Substitutions in a minibinder for the SunT peptidase domain

The target was the peptidase C39 domain of SunT, the SPbeta prophage-derived sublancin-168-processing and transport ATP-binding protein of Bacillus subtilis.

Target sequence: QFNSHDCGLACISSILKFHNLNYGIDFLLDLIGDKEGYSLRDLIVIFKKMGIKTRPLELQENKTFEALKQIKLPCIALLEGEEYGHYITIYEIRNNYLLVSDPDKDKITKIKKEDFESKFTNFILEI

Starting minibinder: QDIIELFGPDGYEPTPENNAAMLPVLERRLARLERRPGSTPARERRIARLREAIALMRNHPEKVTEELFDAIFAPPA

In silico complex, binder last:
């Protein structure tokens, strides 16, 4: 799956891979079921079923990047999408950009802070 | 506080306490969405679904379900 409706599961897989746990989308689908989109609650439930604690967070609008620096990375961020919300994994916060894994892309990419902020819903899942 | 924790480690359960705690979160999300410049059919649908969720949570909290929660944090069909 490569669509935005699977992006939450792809972000979970990326987090797990960062921690040397290799679980693909098929495994995650077995845990939560096939859905058109995955809420933040769905992601929490998947991690919980794997014995992994998480913290769902809402960041204040006027201090987004200062707040992000307080968050354990990698984390999952919810962005505004065209039809669905869109999740990305944030690996690093640099001066002018974030290093992210976007499920719509094959590899870790850079996103400018202004582009991130223009799409960001202020919701984060910290793992 | 720059950071608000939403549900704690056990996730969201549709209880009266959790529903009451989520109403301000939904209202803040709606306000942020309405302030964004421009308009698209997709954003209008998301705003409409969020307004419906807020109204349901305010007026009929006993009808809140996982599907409503999905509408809040991810855009289901």
């Amino acid at each position: 799956q490569f669509n935005s409706h699977d992006c939450g599961l792809a972000c979970i897989s990326s987090i797990l891979k960062f921690h040397n746990l290799n679980y693909g989308i098929d495994f995650l689908l077995d845990l939560i079921g096939d859905k058109e989109g995955y809420s933040l609650r769905d992601l929490i439930v998947i991690f919980k079923k794997m014995g992994i604690k998480t913290r769902p967070l809402e960041l204040q609008e006027n201090k987004t990047f200062e707040a992000l620096k307080q968050i354990k990375l990698p984390c999952i961020a919810l962005l505004e999408g065209e039809e669905y919300g869109h999740y990305i994994t944030i690996y690093e916060i640099r001066n002018n950009y974030l290093l992210v894994s976007d499920p719509d892309k094959d590899k870790i990419t850079k996103i400018k802070k202004e582009d991130f902020e223009s799409k960001f819903t202020n919701f984060i899942l910290e793992i | 506080q720059d950071i608000i924790e939403l549900f704690g480690p056990d996730g969201y359960e549709p209880t009266p306490e959790n529903n009451a705690a989520m109403l301000p979160v939904l209202e803040r999300r709606l306000a942020r969405l309405e302030r964004r410049p421009g308009s698209t059919p997709a954003r209008e649908r998301r705003i409409a679904r969020l307004r419906e969720a807020i109204a349901l949570m305010r007026n009929h909290p006993e009808k809140v379900t996982e599907e409503l929660f999905d509408a809040i944090f991810a855009p289901p069909a």

Every structure and binding outcome described here was predicted by computation, and none was measured.

Round 1 modeled E5L and R29L, and the predicted complex was destabilized. The binder's L5 still lay against target R55 and L57 but could not keep glutamate's salt bridge to R55. L29 retained target F123 and lost T121. The starting design remained the running best.

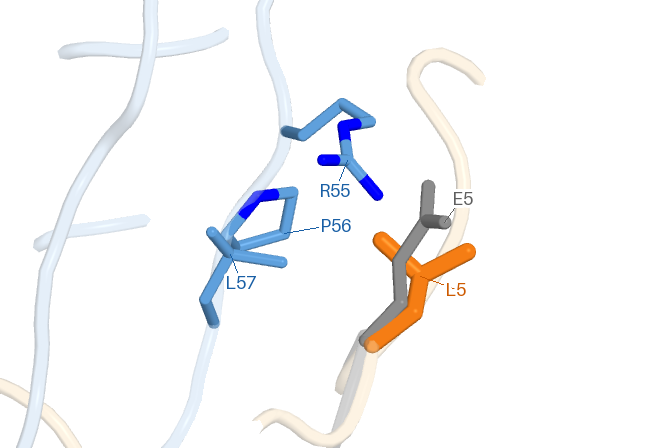
E5L beside target R55, P56 and L57, with the old side chain in gray, the new one in orange and target residues in blue. Dashes in these pictures mark polar contacts in a single prediction; the description keeps to bonds found in a majority of the models.

In round 2, R43K with F69S slightly reduced predicted binding. The binder's F69 had rested against target R41, a contact the much smaller serine did not keep, while K43 only grazed target E82. Losing the ring may explain the dip, though it was not tested alone.

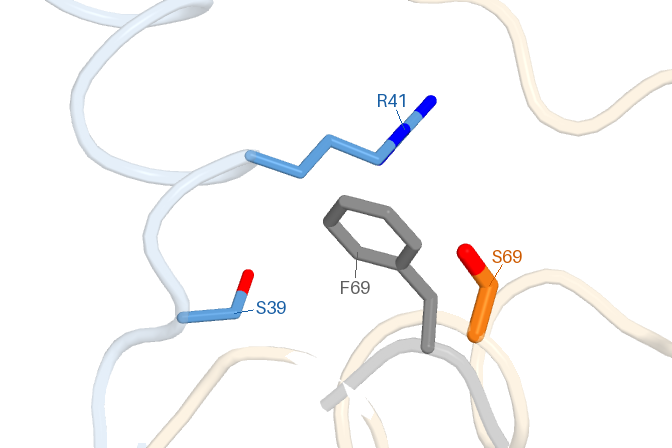
F69S near target S39 and R41.

Round 3 tried I3L and R46K, which left the binder about equally potent in the prediction. In the binder's strand, L3 kept target Q70 and I71 and traded L57 and A67 for L59. K46 preserved the salt bridge to target E80 and added a hydrogen bond to the G81 backbone. Neither conservative substitution was carried forward.

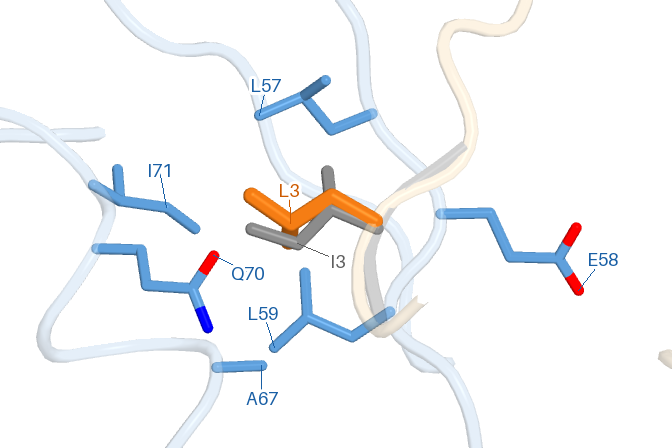
I3L among target L57, L59, A67, Q70 and I71.

Predicted binding with Q1N, D2N, E5P and P75L worsened slightly in round 4. N1 still only brushed the target, N2 gained a hydrogen bond to target Q70, and L75 exchanged target Y84 for L78. P5 lost the salt bridge to target R55 and most of its packing. Proline generally suits strands poorly, which may have offset the gains.

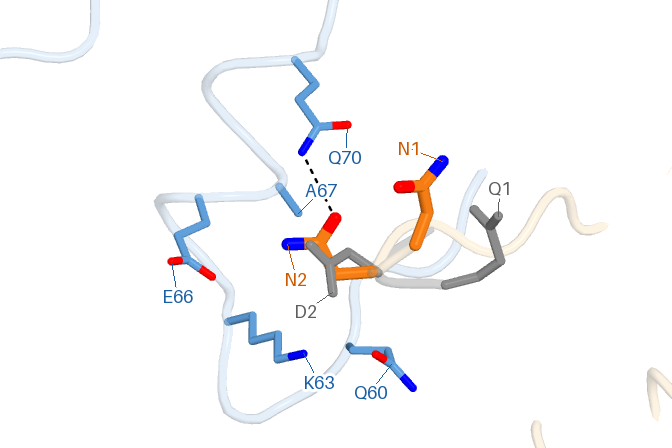
D2N and Q1N near target Q60, K63, A67 and Q70.

When L6W, F69S, F73W and A77Y were modeled in round 5, the complex was probably destabilized. W6 reached target L40 and Y77 hydrogen-bonded to target E80, but S69 let go of target R41, and W73 left target F123 for R41. The whole binder shifted, perhaps to accommodate the larger rings. The starting design stayed the running best.

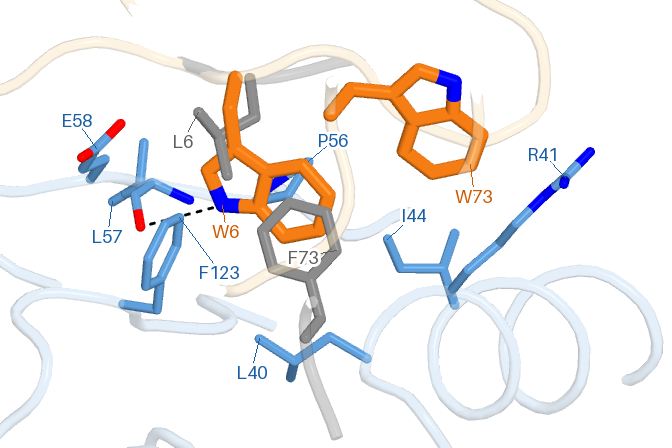
L6W and F73W with target L40, R41, P56 and F123.

Round 6 introduced P9E and R29F, which improved predicted binding. Where P9 had only skimmed target I44, E9 formed a salt bridge with target K53. F29, in the first helix, covered target T121 and F123 as arginine had, and its ring plausibly suited that largely nonpolar patch better. Either could have been responsible, and both entered the running best.

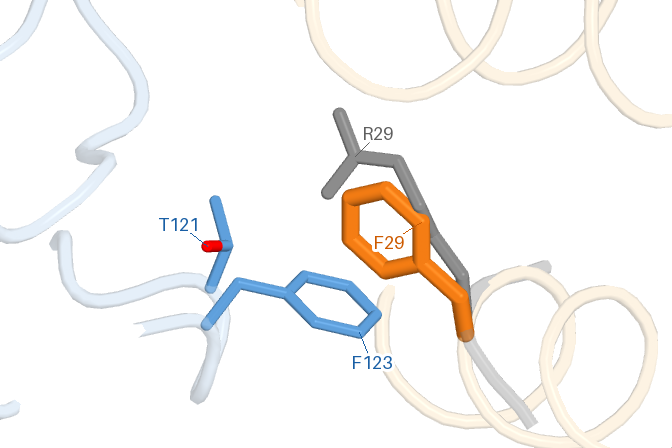
R29F beside target T121 and F123.

In round 7, T40S and D70Y were predicted to leave binding about as potent as before. S40 added a hydrogen bond to the backbone of target E82. Y70, in the third helix, removed a negative charge near target D42 and leaned on R41 instead of S39. Easing that apparent repulsion brought no net gain, and the pair was set aside.

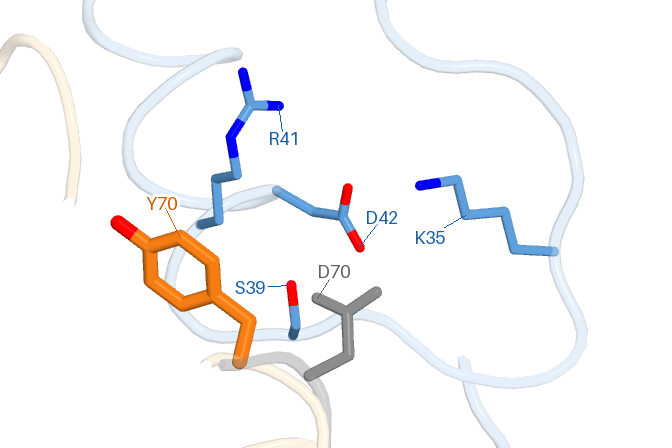
D70Y near target K35, S39, R41 and D42.

Computed binding with E5Y and A74Y held in round 8. Y5 replaced the salt bridge to target R55 with a hydrogen bond, while Y74 spread along the target loop from G37 to S39. Meanwhile the binder's I3 lost several packing partners, possibly canceling any benefit. The running best was unchanged.

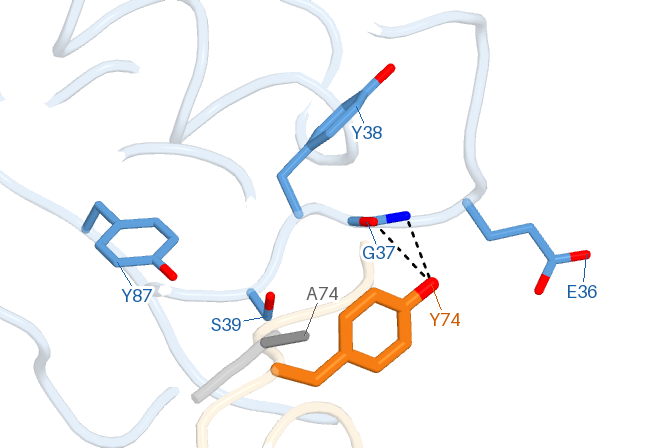
A74Y along target G37, Y38 and S39.

When round 9 modeled R28N and A42L, the complex was essentially unaffected. Neutral N28 gave up a salt bridge to target E58, while L42, in the second helix, added target E82 to its contacts with E83 and Y84. Either the bridge was dispensable or other contacts compensated. Neither substitution was kept.

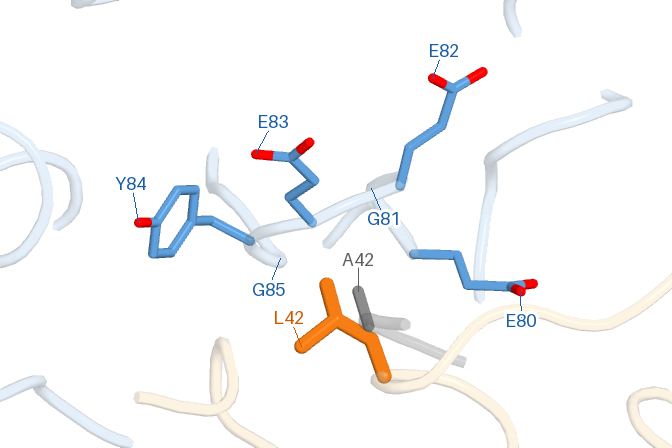
A42L beside the target loop from E80 to G85.

Round 10 combined D10N, F29H, R46L and P76K, which did essentially nothing to predicted binding. K76, in the binder's tail, formed a salt bridge with target E36, whereas H29 kept target F123 but lost T121. N10 and L46 made only glancing contacts. Gains and losses may have balanced, and the running best stood.

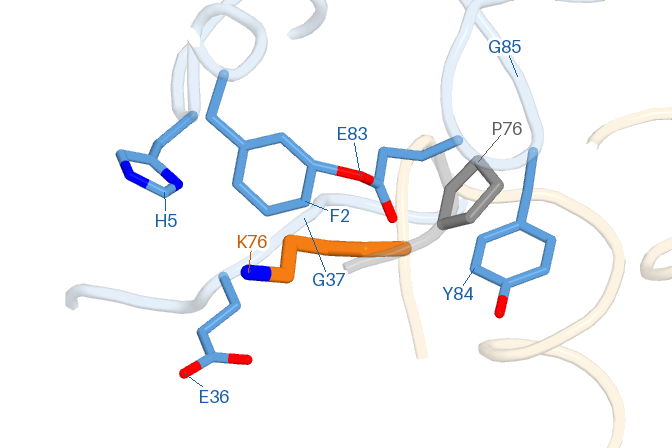
P76K near target E36, G37 and Y84.

In round 11, E5P, F29R, T40S and F73W were predicted to make the binder far less potent. P5 again lost the salt bridge to target R55, R29 lacked the T121 contact, and S40 came away from target E82. The binder's F73 had touched target S39, L40 and F123 and made a backbone hydrogen bond to Y87, but W73 kept only L40. With losses so widespread, no single substitution could be blamed.

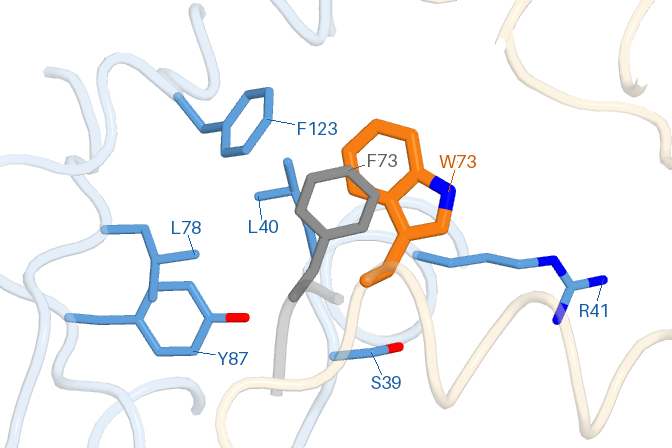
F73W among target S39, L40, Y87 and F123.

Predicted binding with I3R, R32Y, T40Q and A77Y held in round 12. R3 surrendered isoleucine's hydrophobic packing and brought a positive charge near target R55, and Y32 lost the salt bridge to target E58. Q40 stayed on target E82. New hydrogen bonds joined R3, Y32 and Y77 to target Q70, the F120 backbone and E36, respectively. The contacts did not fully explain this tolerance, and the variant was not adopted.

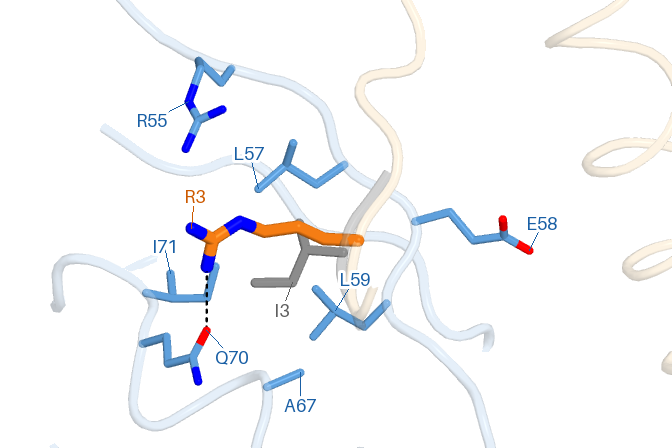
I3R near target R55, L57, Q70 and I71.

When R43H and E66W were modeled in round 13, the complex was destabilized. H43 made a hydrogen bond to target E80 where arginine had made a salt bridge, and W66 lay against target R41 without glutamate's complementary charge. Both removed a charge pair, a plausible reason for the decline.

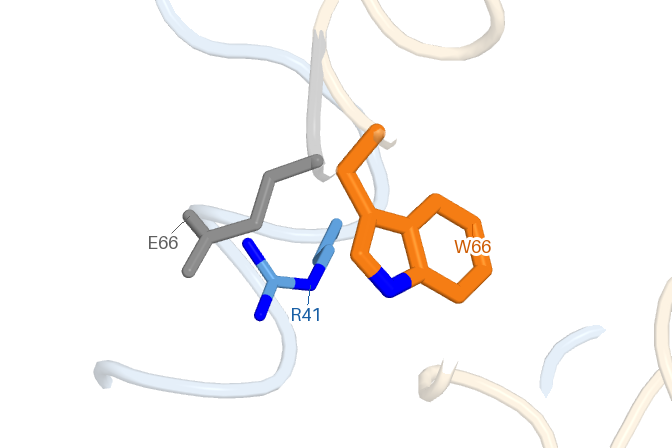
E66W beside target R41.

Round 14 tested F29H, T40S, R46L and V64P, which together reduced predicted binding. H29 lost target T121, S40 lost target E82, and neither L46 nor P64 held a lasting contact. F29H and R46L had been tolerated in round 10 and T40S in round 7, so the cause may have been their combination or a loop constrained by P64.

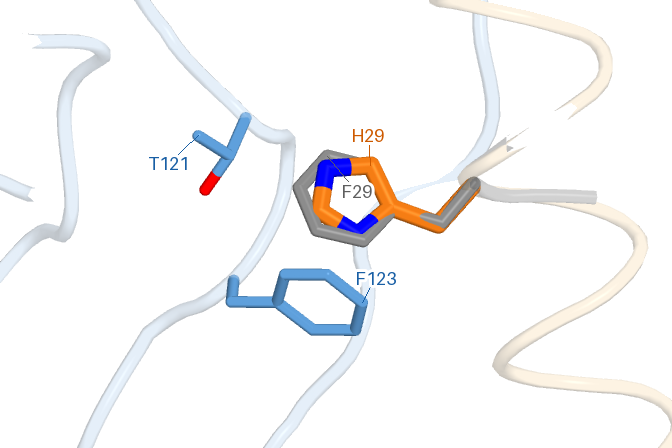
F29H beside target T121 and F123.

In round 15, M22Y and A74H left the binder's expected potency about the same. Y22 just reached target R41, and H74 hydrogen-bonded to the backbones of target G37 and Y38. As with tyrosine, a larger residue at binder position 74 engaged this loop without a net benefit. The round 6 design remained the running best.

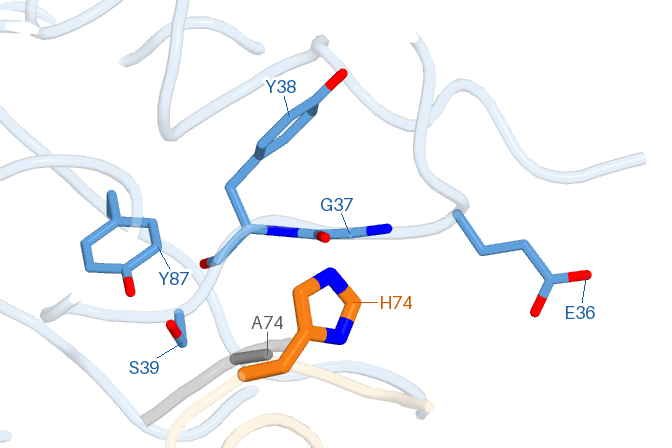
A74H along target G37, Y38 and S39.

Predicted binding with M22L, A48R, L68Q and P76L improved in round 16. Of these, only L76 steadily touched the target, lying on E36 and G37 where proline had lain on Y84. Nearby, the binder's F73 gained a backbone hydrogen bond with target L40, and P75 reached target C7. The tail may have settled more favorably, or the helical substitutions may have helped through the fold. All four were carried forward.

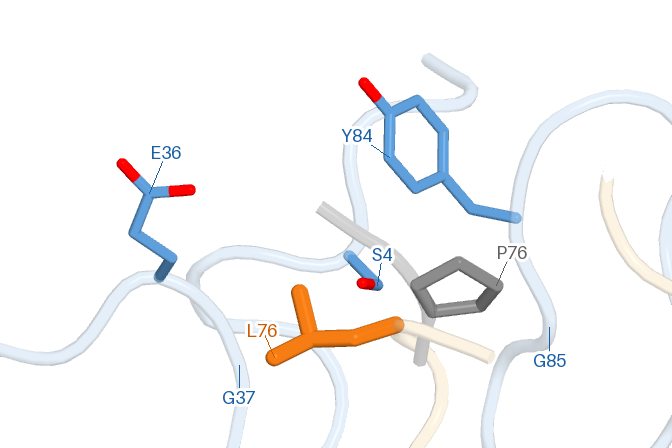
P76L near target E36, G37 and Y84.

When round 17 modeled N19Q and H60G, the complex was slightly stabilized. Neither position had a lasting target contact before or after, so the interface offered no explanation. Glutamine generally suits helices better than asparagine, and glycine can ease a turn, which suggested an effect on the binder's own shape. Both joined the running best.

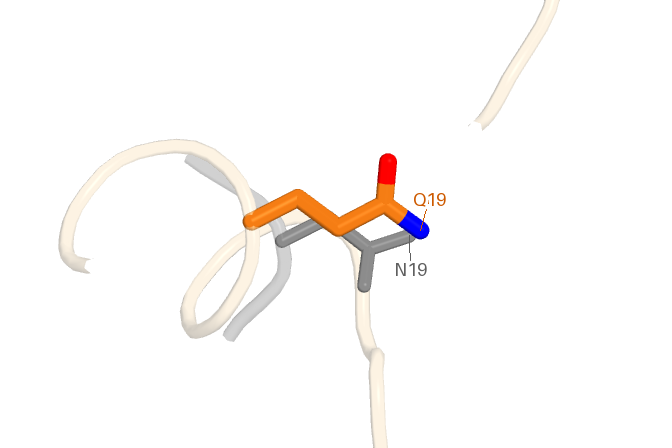
N19Q, with no target residue close enough to be drawn.

In round 18, L6H with R45K made essentially no difference to predicted binding. H6 touched target R55 but lost leucine's contact with F123 and its backbone hydrogen bond with P56. K45 lost a hydrogen bond to the backbone of target E83. The binder's I3 took over from D2 in pairing with target Q60, a rearrangement that may have absorbed the losses. Neither substitution was kept.

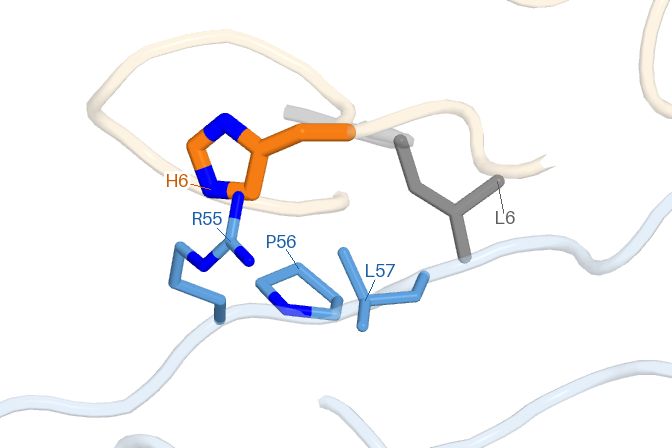
L6H near target R55, P56 and L57, with the old binder laid onto the new pose.

The best design overall came from round 17 and was predicted to bind far better than the start, with a confidently modeled interface. It carried P9E, N19Q, M22L, R29F, A48R, H60G, L68Q and P76L.

Final sequence: QDIIELFGEDGYEPTPENQAALLPVLERFLARLERRPGSTPARERRIRRLREAIALMRNGPEKVTEEQFDAIFAPLA

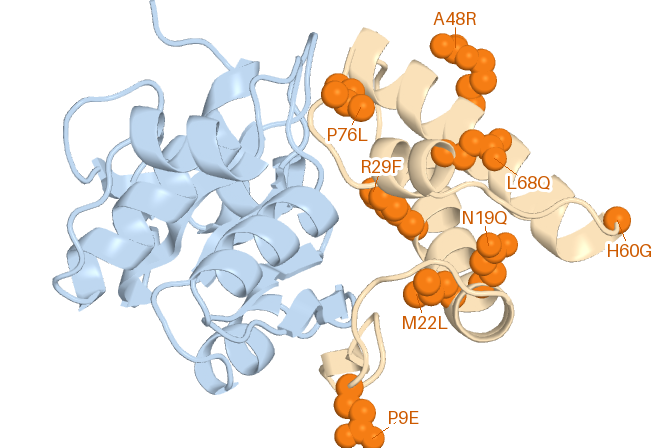
The final complex, with the target in pale blue, the binder in pale orange and side chains that differ from the start as orange spheres.

The predictions favored a binder that paired its backbone at D2, I4 and L6 with target Q60, E58 and P56, and surrounded target F123 with the hydrophobic L6, V25, F29 and F73. Around that center they favored complementary charges: acidic E5 facing target R55, E66 and D70 facing target R41, and arginines at 36 and 43 facing target E80. Arginines at 28 and 32 paired with target E58, though each was replaced in a variant that held level. In the tail, the best design placed leucine at 76 against target G37, and position 74 accepted larger rings without an evident gain. Positions away from the interface also appeared to matter.

The predictions disfavored variants with proline at binder position 5, leucines at both 5 and 29, serine at 69, tryptophan at 73, or the charges at 43 and 66 removed together. Because every substitution arrived with others, these preferences were inferred from combinations, and an added contact did not reliably mean better predicted binding.